Q: How does a nanobody grip a site that mixes charges, hydrophobic side chains and exposed backbone?

A: That is the problem posed by this bacterial HNH endonuclease. All structures and effects on binding here are computational calls from modelled interfaces, not measurements.

Q: The target sequence is: MAHISRVLRQQVAERACFRCEYCQSPERITSGPMPIEHIIPTAAGGSIRLDNLAYACARCNLHKAKRTHFLDPVSNRRVALFNPRIQRWSRHFAWSLDGVLITGRTRAGRATIIALNMNHPTVVMSRSFWVRLDVHPPDVA

The starting nanobody, our first parent, is: EVQLVESGGGLVQAGESLRLSCAASGSTSSISVMGWYRQPPGKQREGVAAIRLSGRARYAESVKGRFAISKANAKNTVYLQMNSLRPEDTAVYYCKVLALFKSYWGQGTQVTVSS

Computed backbone of the complex, before any changes:
């Protein structure tokens, strides 16, 4: 994996407002800085520039791995995963009314939720605490 | 354990209003979100509105501007004011509460909107 400088890491984190750019989990409620995600993996020719980097929690980073596409179960089509550098989060995702489940609004949104396992029971449990503390879901898209 | 009792459903004509109530009892100190879901005839249950302890409310797009959720903190009661009702609002309406890792559901109250 290509080395990411401290300066570049800080720029990615600040751009993301210190939240996972996939599941919107806040860094400050989790136990440390988040990995830097290569949207297009280095092995597939992805750059180490800001336009190919995302701030992603450990779970989203791990589950995405090297994938750029996944099956949308509704359309049964393989589609590109959500790309936070070129797509708006609110176009593809929404929070359930109680704030604990992320739902997909598009083929890319649904495929991304499954590929990154974004509604795993452990994460849903964490969100229930965040909702009670009135720090989740975020107001911004 | 949380017990929920819905009331206020009924038969109304299109354009009229109804107000649903849901009273929570039992271990209510753990409640973080109270809300309403509905199941139209032959369709899956869908979210309508939810309100957090802070008073922040969220709505399904289909009801924004017509429905208002509110709560009475001292009574552990949530209300759904349903204005400008349409035949497509016909459904069984369910109260739901989120209480630390667990969701509790009421038994439902029928709302029927005739044209």
């Amino acid at each position: 994996m290509a080395h990411i400088s401290r300066v570049l890491r800080q720029q990615v984190a600040e751009r993301a407002c210190f939240r996972c750019e996939y599941c919107q989990s806040p860094e400050r409620i989790t136990s440390g800085p988040m990995p830097i995600e290569h949207i297009i993996p280095t092995a597939a020719g992805g750059s180490i520039r800001l336009d190919n980097l995302a701030y992603a929690c450990a779970r989203c980073n791990l589950h995405k791995a090297k994938r750029t596409h996944f099956l949308d179960p509704v359309s049964n089509r393989r589609v590109a995963l959500f790309n936070p550098r070129i797509q708006r989060w609110s176009r593809h995702f929404a929070w359930s009314l109680d704030g604990v489940l992320i739902t997909g609004r598009t083929r890319a949104g649904r495929a991304t939720i499954i590929a990154l396992n974004m509604n795993h029971p452990t994460v849903v449990m964490s969100r229930s605490f965040w909702v009670r503390l009135d720090v989740h879901p975020p107001d911004v898209a | 354990e949380v017990q929920l009792v819905e009331s206020g459903g009924g038969l109304v004509q299109a354009g009229e209003s109804l107000r649903l109530s849901c009273a929570a009892s039992g271990s209510t100190s753990s409640i973080s979100v109270m809300g309403w879901y509905r199941q139209p005839p032959g369709k899956q249950r869908e979210g309508v509105a939810a309100i957090r302890l802070s008073g922040r409310a969220r709505y399904a797009e289909s009801v924004k501007g017509r429905f208002a959720i509110s709560k009475a903190n001292a009574k552990n009661t949530v209300y759904l004011q349903m204005n400008s009702l349409r035949p497509e609002d016909t459904a069984v309406y369910y109260c739901k509460v989120l209480a630390l890792f667990k969701s509790y559901w009421g038994q439902g109250t029928q709302v029927t909107v005739s044209s």

Numbering runs sequentially along each chain, not by an antibody scheme. In the binder's CDR2, R56 forms salt bridges with target D134 and D139, while R58 hydrogen-bonds to the backbone of target W95, S96 and L97. In CDR3, L100 rests against target F129 and R132. How would R56N, R58N and L100Y together change the interaction?

A: They are predicted to weaken it. No reliable pose emerges. Losing two arginines' polar contacts is a plausible cause, but the three effects cannot be separated.

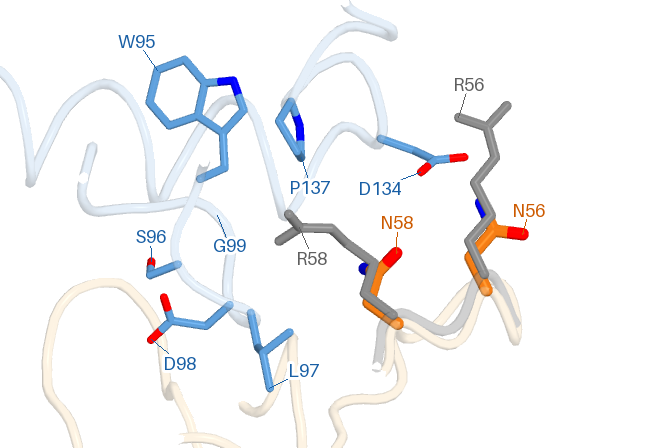
Binder changes R56N and R58N near target L97 and D134, with old side chains gray, new ones orange and target residues blue. Dashes in these pictures mark polar contacts in a single prediction; the description keeps to bonds found in a majority of the models.

Q: Binder S30, in CDR1, makes a backbone hydrogen bond to target R132. Is S30D predicted to bind better?

A: No, comparably, so the parent stays. D30 only grazes R132; a nearby opposite charge does not guarantee a salt bridge.

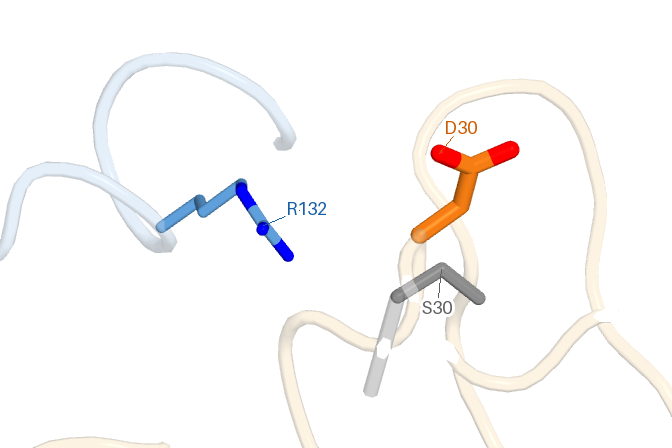
S30D beside target R132.

Q: Besides its hydrogen bonds, binder R58 packs against target L97. Is R58L favourable?

A: No, it is predicted to be unfavourable, and the pose becomes uncertain. Leucine is hydrophobic like L97, but its side chain cannot donate hydrogen bonds, which probably matters more.

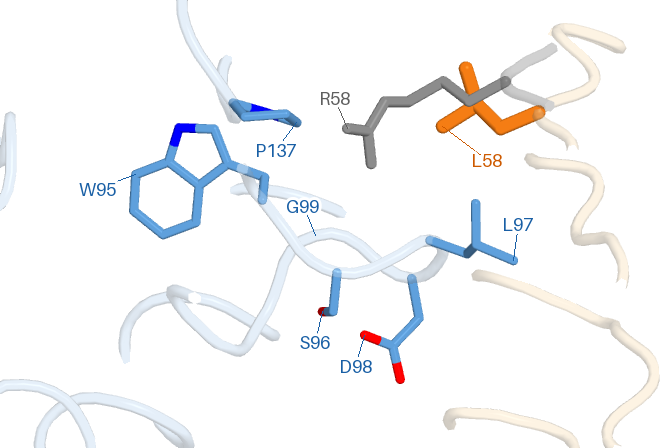
R58L beside target W95, S96 and L97.

Q: Does R58Y, at that same backbone contact, reduce binding?

A: Yes, predicted binding falls. Y58 just brushes target L97, binder S54 and R56 lose target D134, and binder L100 leaves target R132. One hydroxyl apparently cannot replace arginine's several donors.

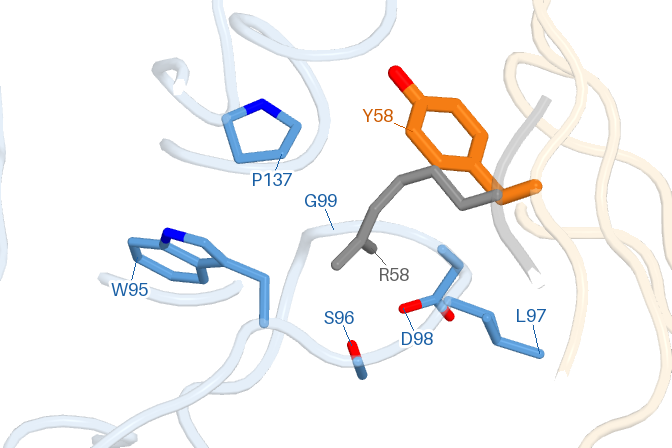
R58Y beside target W95, S96 and L97.

Q: Binder R52, in CDR2, touches target V131, forms a salt bridge with D134 and hydrogen-bonds to the H136 backbone. Does R52F help or harm?

A: It helps predicted binding and becomes the parent. F52 packs against target D98, V131 and P137. Binder R56 and R58 gain contacts with P137, although R56 loses D134 and binder L100 leaves F129 and R132. A flat ring between valine and proline seems worth more than the lost polar bonds.

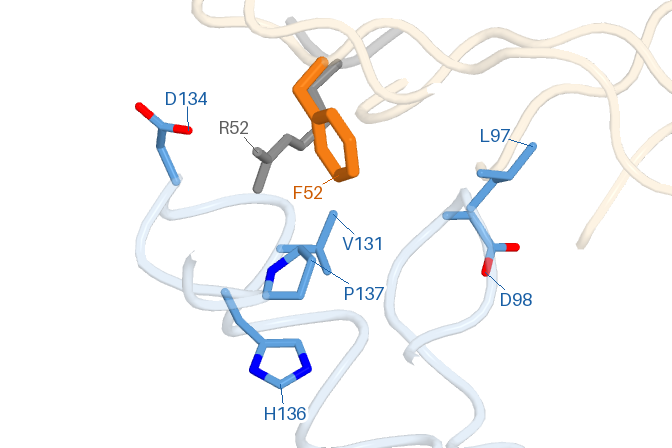
R52F among target D98, V131, D134 and P137.

Q: Binder V33, in CDR1, sits against target D98. V33L: keep or toss?

A: Toss; predicted binding worsens sharply. L33 reaches target V131 as well, and binder L100 regains F129 and R132, but binder F52 loses D98. The longer side chain may crowd the ring.

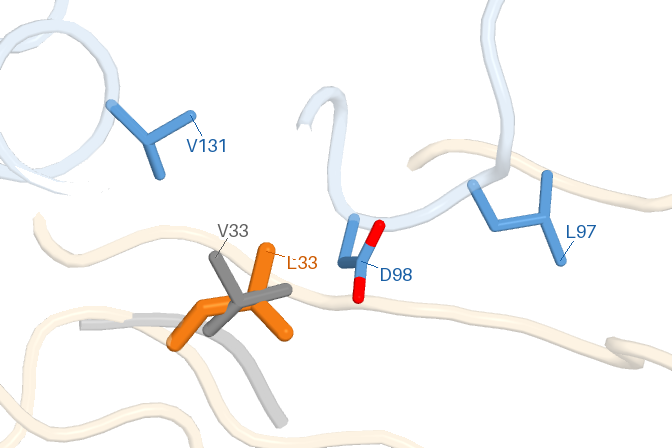
V33L near target D98 and V131.

Q: Binder S30 bonds to target R132, F52 lies against D98, V131 and P137, and S54 hydrogen-bonds to D134. How would S30G, F52L and S54T change things?

A: They are expected to weaken binding greatly. G30 keeps its backbone bond, but L52 retains only V131, and T54 touches D134 without hydrogen-bonding. Lost ring packing and the lost bond could both contribute.

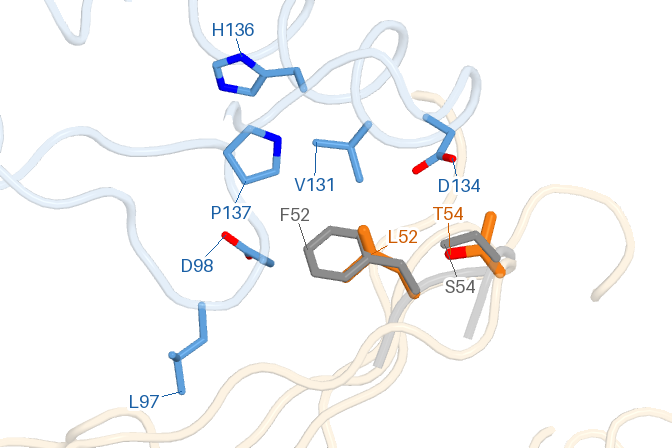
F52L and S54T near target V131, D134 and P137.

Q: Binder S29, in CDR1, also makes a backbone hydrogen bond to target R132. Is S29K predicted to be the better binder?

A: No, about the same, and the parent stays. K29 keeps the bond, and binder L53 picks up contact with R132. A main-chain bond probably cares little about the side chain.

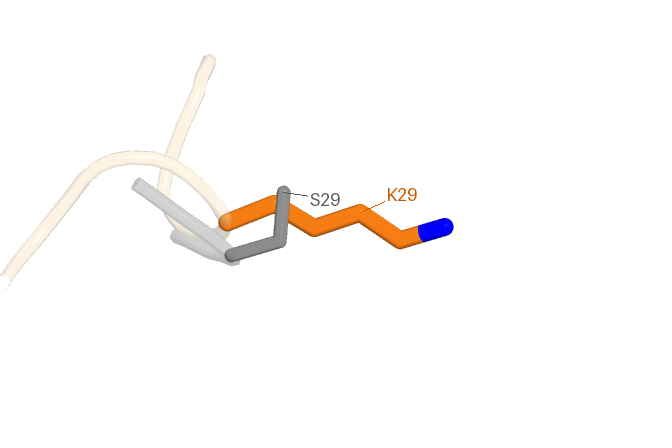
S29K, with no target residue close enough to be drawn.

Q: Binder S32 touches target R132, V33 touches D98, and R58 holds the backbone from W95 to L97. Are S32R, V33I and R58N favourable together?

A: No, they are predicted to be strongly unfavourable. R32 bonds to the R132 backbone, but binder S29 and S30 lose their bonds. I33 shifts to V131, and N58 holds only L97. CDR1 rearrangement and a shorter reach at 58 are both suspects.

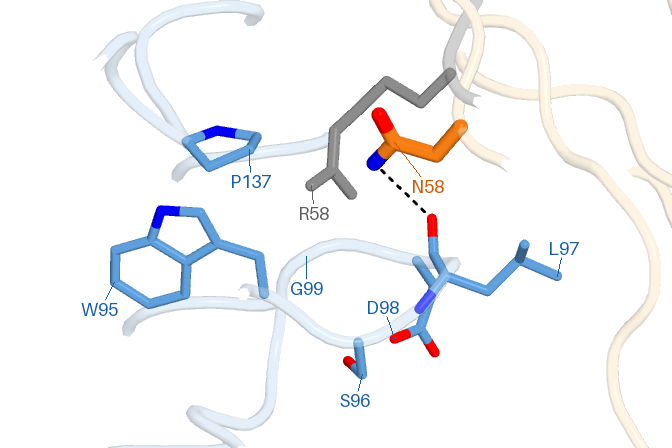
R58N beside target W95, S96 and L97.

Q: In this parent, binder R58 adds packing against target L97 and P137 to its backbone bonds. Does R58W reduce binding?

A: Yes, sharply, by prediction. No dependable pose is found. Tryptophan's rigid ring and single donor likely cannot reproduce arginine's bonds.

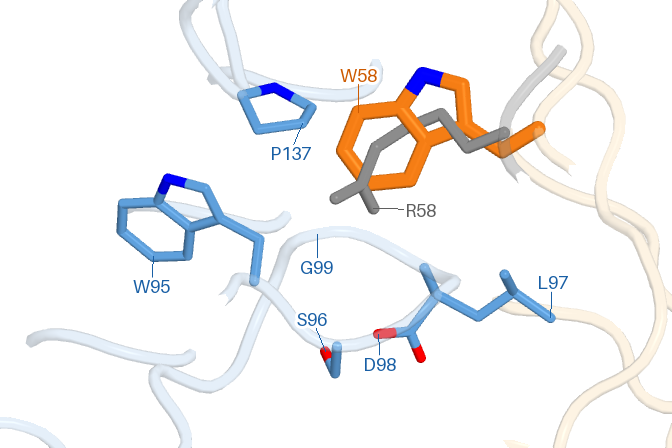
R58W near target W95, L97 and P137.

Q: Binder R56 bonds to the target P137 backbone and pairs with D139, R58 holds its backbone stretch, and Y59 grazes L97. Do R56Y, R58S and Y59L help or harm?

A: They harm predicted binding badly, leaving no trustworthy pose. Removing both arginines is the likely cause, though no change is isolated.

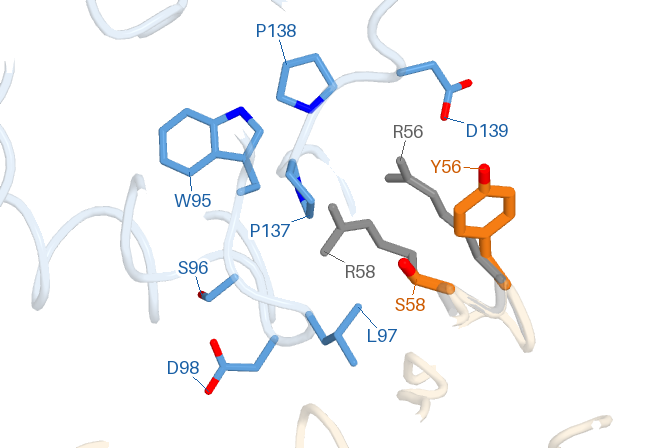
R56Y and R58S laid onto the parent's pose, near target L97, P137 and D139.

Q: Binder I31 brushes target R132, S32 packs against it, and F52 contacts D98, V131 and P137. I31L, S32I and F52W: keep or toss?

A: Toss; modelled binding worsens. W52 adds target H136 and a bond to the L97 backbone, I32 adds V131, and L31 makes no lasting contact. Meanwhile binder S29, S30 and S54 lose their hydrogen bonds, so the extra bulk may displace its neighbours.

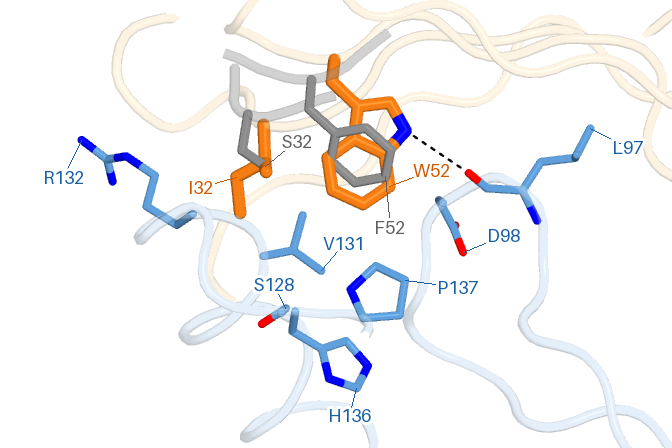
F52W and S32I near target V131, R132 and P137.

Q: How would S32Q alone, where the serine rests on target R132, change the interaction?

A: It is predicted to weaken it. Q32 still touches R132 and bonds to the target S128 backbone, but binder S30 loses its bond. All three larger residues at 32 coincide with that loss, suggesting limited room.

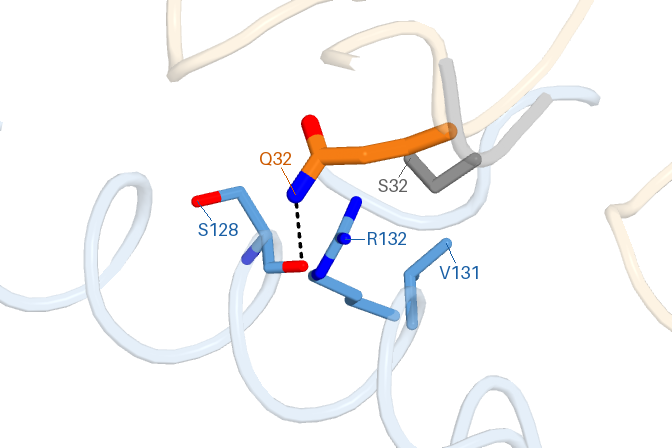
S32Q near target S128 and R132.

Q: Is R58Q, at the contact with target W95, S96, L97 and P137, predicted to bind better?

A: No, far worse. Q58 scarcely reaches L97. Glutamine can donate hydrogen bonds, but probably lacks arginine's length and charged, multi-donor tip.

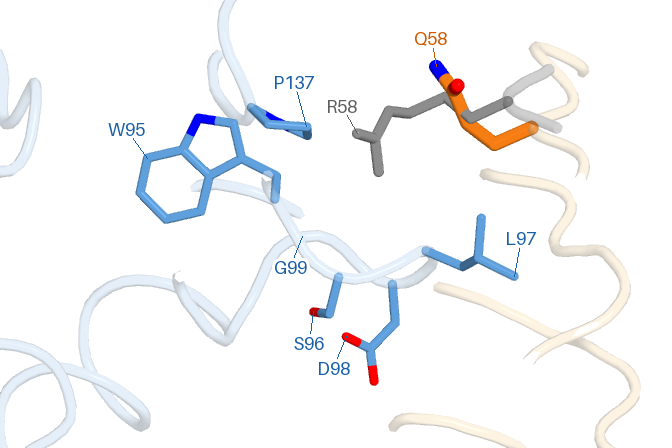
R58Q near target W95, L97 and P137.

Q: Binder S30 bonds to target R132. In CDR3, F101 lies on target M125 and F129, while K102 has no stable contact. Are S30D, F101T and K102L favourable?

A: Yes, they are predicted to be favourable, and this design becomes the parent. D30 keeps the backbone bond, T101 touches the same two residues, and L102 stays unengaged, so the contacts do not explain the gain. S30D alone was neutral in the starting parent, which hints at CDR3 without proving it.

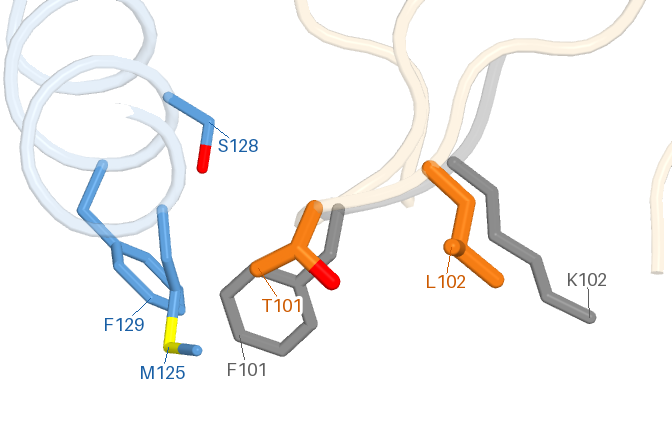
F101T and K102L near target M125 and F129.

Q: Binder I31 and L100 lightly touch target R132 and S128 respectively, and S54 hydrogen-bonds to D134. Do I31L, S54G and L100N reduce binding?

A: Yes, in the prediction. N100 hydrogen-bonds to R132, and binder D30 trades its backbone bond for a salt bridge there. But L31 drifts out of contact, and G54 has no hydroxyl for D134. The new bonds apparently fail to offset the losses.

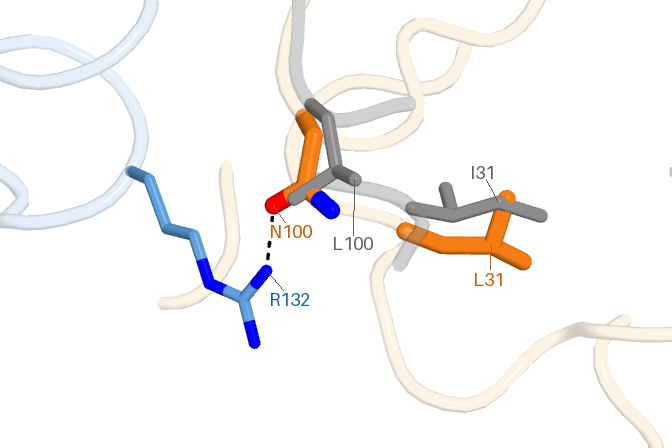
L100N and I31L near target R132.

Q: Binder D30 bonds to target R132, R56 holds P137 and D139, and L98, in CDR3, packs against S128. Do D30S, R56D and L98F help or harm?

A: They do large harm to predicted binding, and no pose is convincing. Aspartate at 56 would face the acidic D139, making repulsion plausible, though the other changes may contribute.

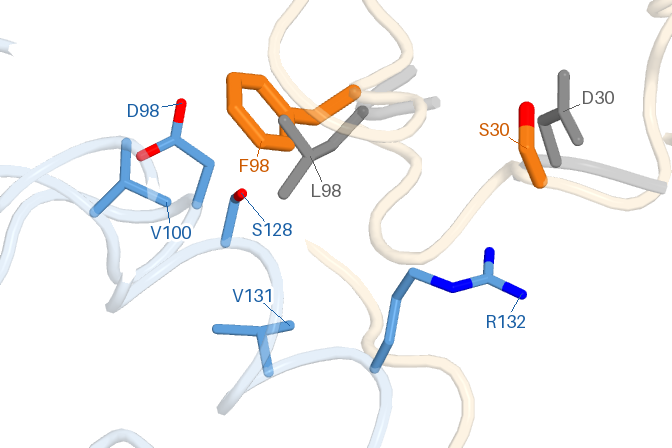
L98F and D30S near target S128, V131 and R132.

Q: Which design is best overall?

A: The one carrying S30D, R52F, F101T and K102L. It is predicted to bind far better than the start, with a confidently modelled interface: EVQLVESGGGLVQAGESLRLSCAASGSTSDISVMGWYRQPPGKQREGVAAIFLSGRARYAESVKGRFAISKANAKNTVYLQMNSLRPEDTAVYYCKVLALTLSYWGQGTQVTVSS

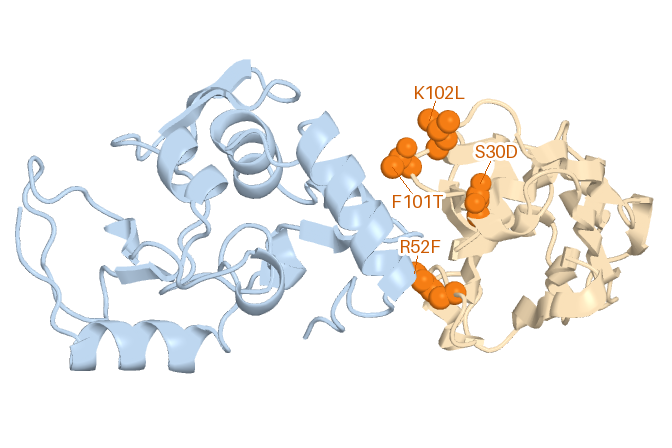
The final complex, with the target pale blue, the binder pale orange and changed side chains as orange spheres.

Q: What does this target want from a binder?

A: The predictions favour a CDR2 with arginine at 58 for the target backbone around L97 and phenylalanine at 52 against D98, V131 and P137. They also support arginine at 56 for D139 and serine at 54 for D134, though those two change only in combinations.

In CDR1, they favour small residues at 32 and 33, with backbone bonds from 29 and 30 to target R132; those two positions tolerate other side chains. In CDR3, K96 pairs with target D98, L98 touches S128, and threonine suffices at 101 against M125 and F129.

They argue against replacing R58, adding bulk at 32 or 33, and gaining new contacts at the expense of existing hydrogen bonds.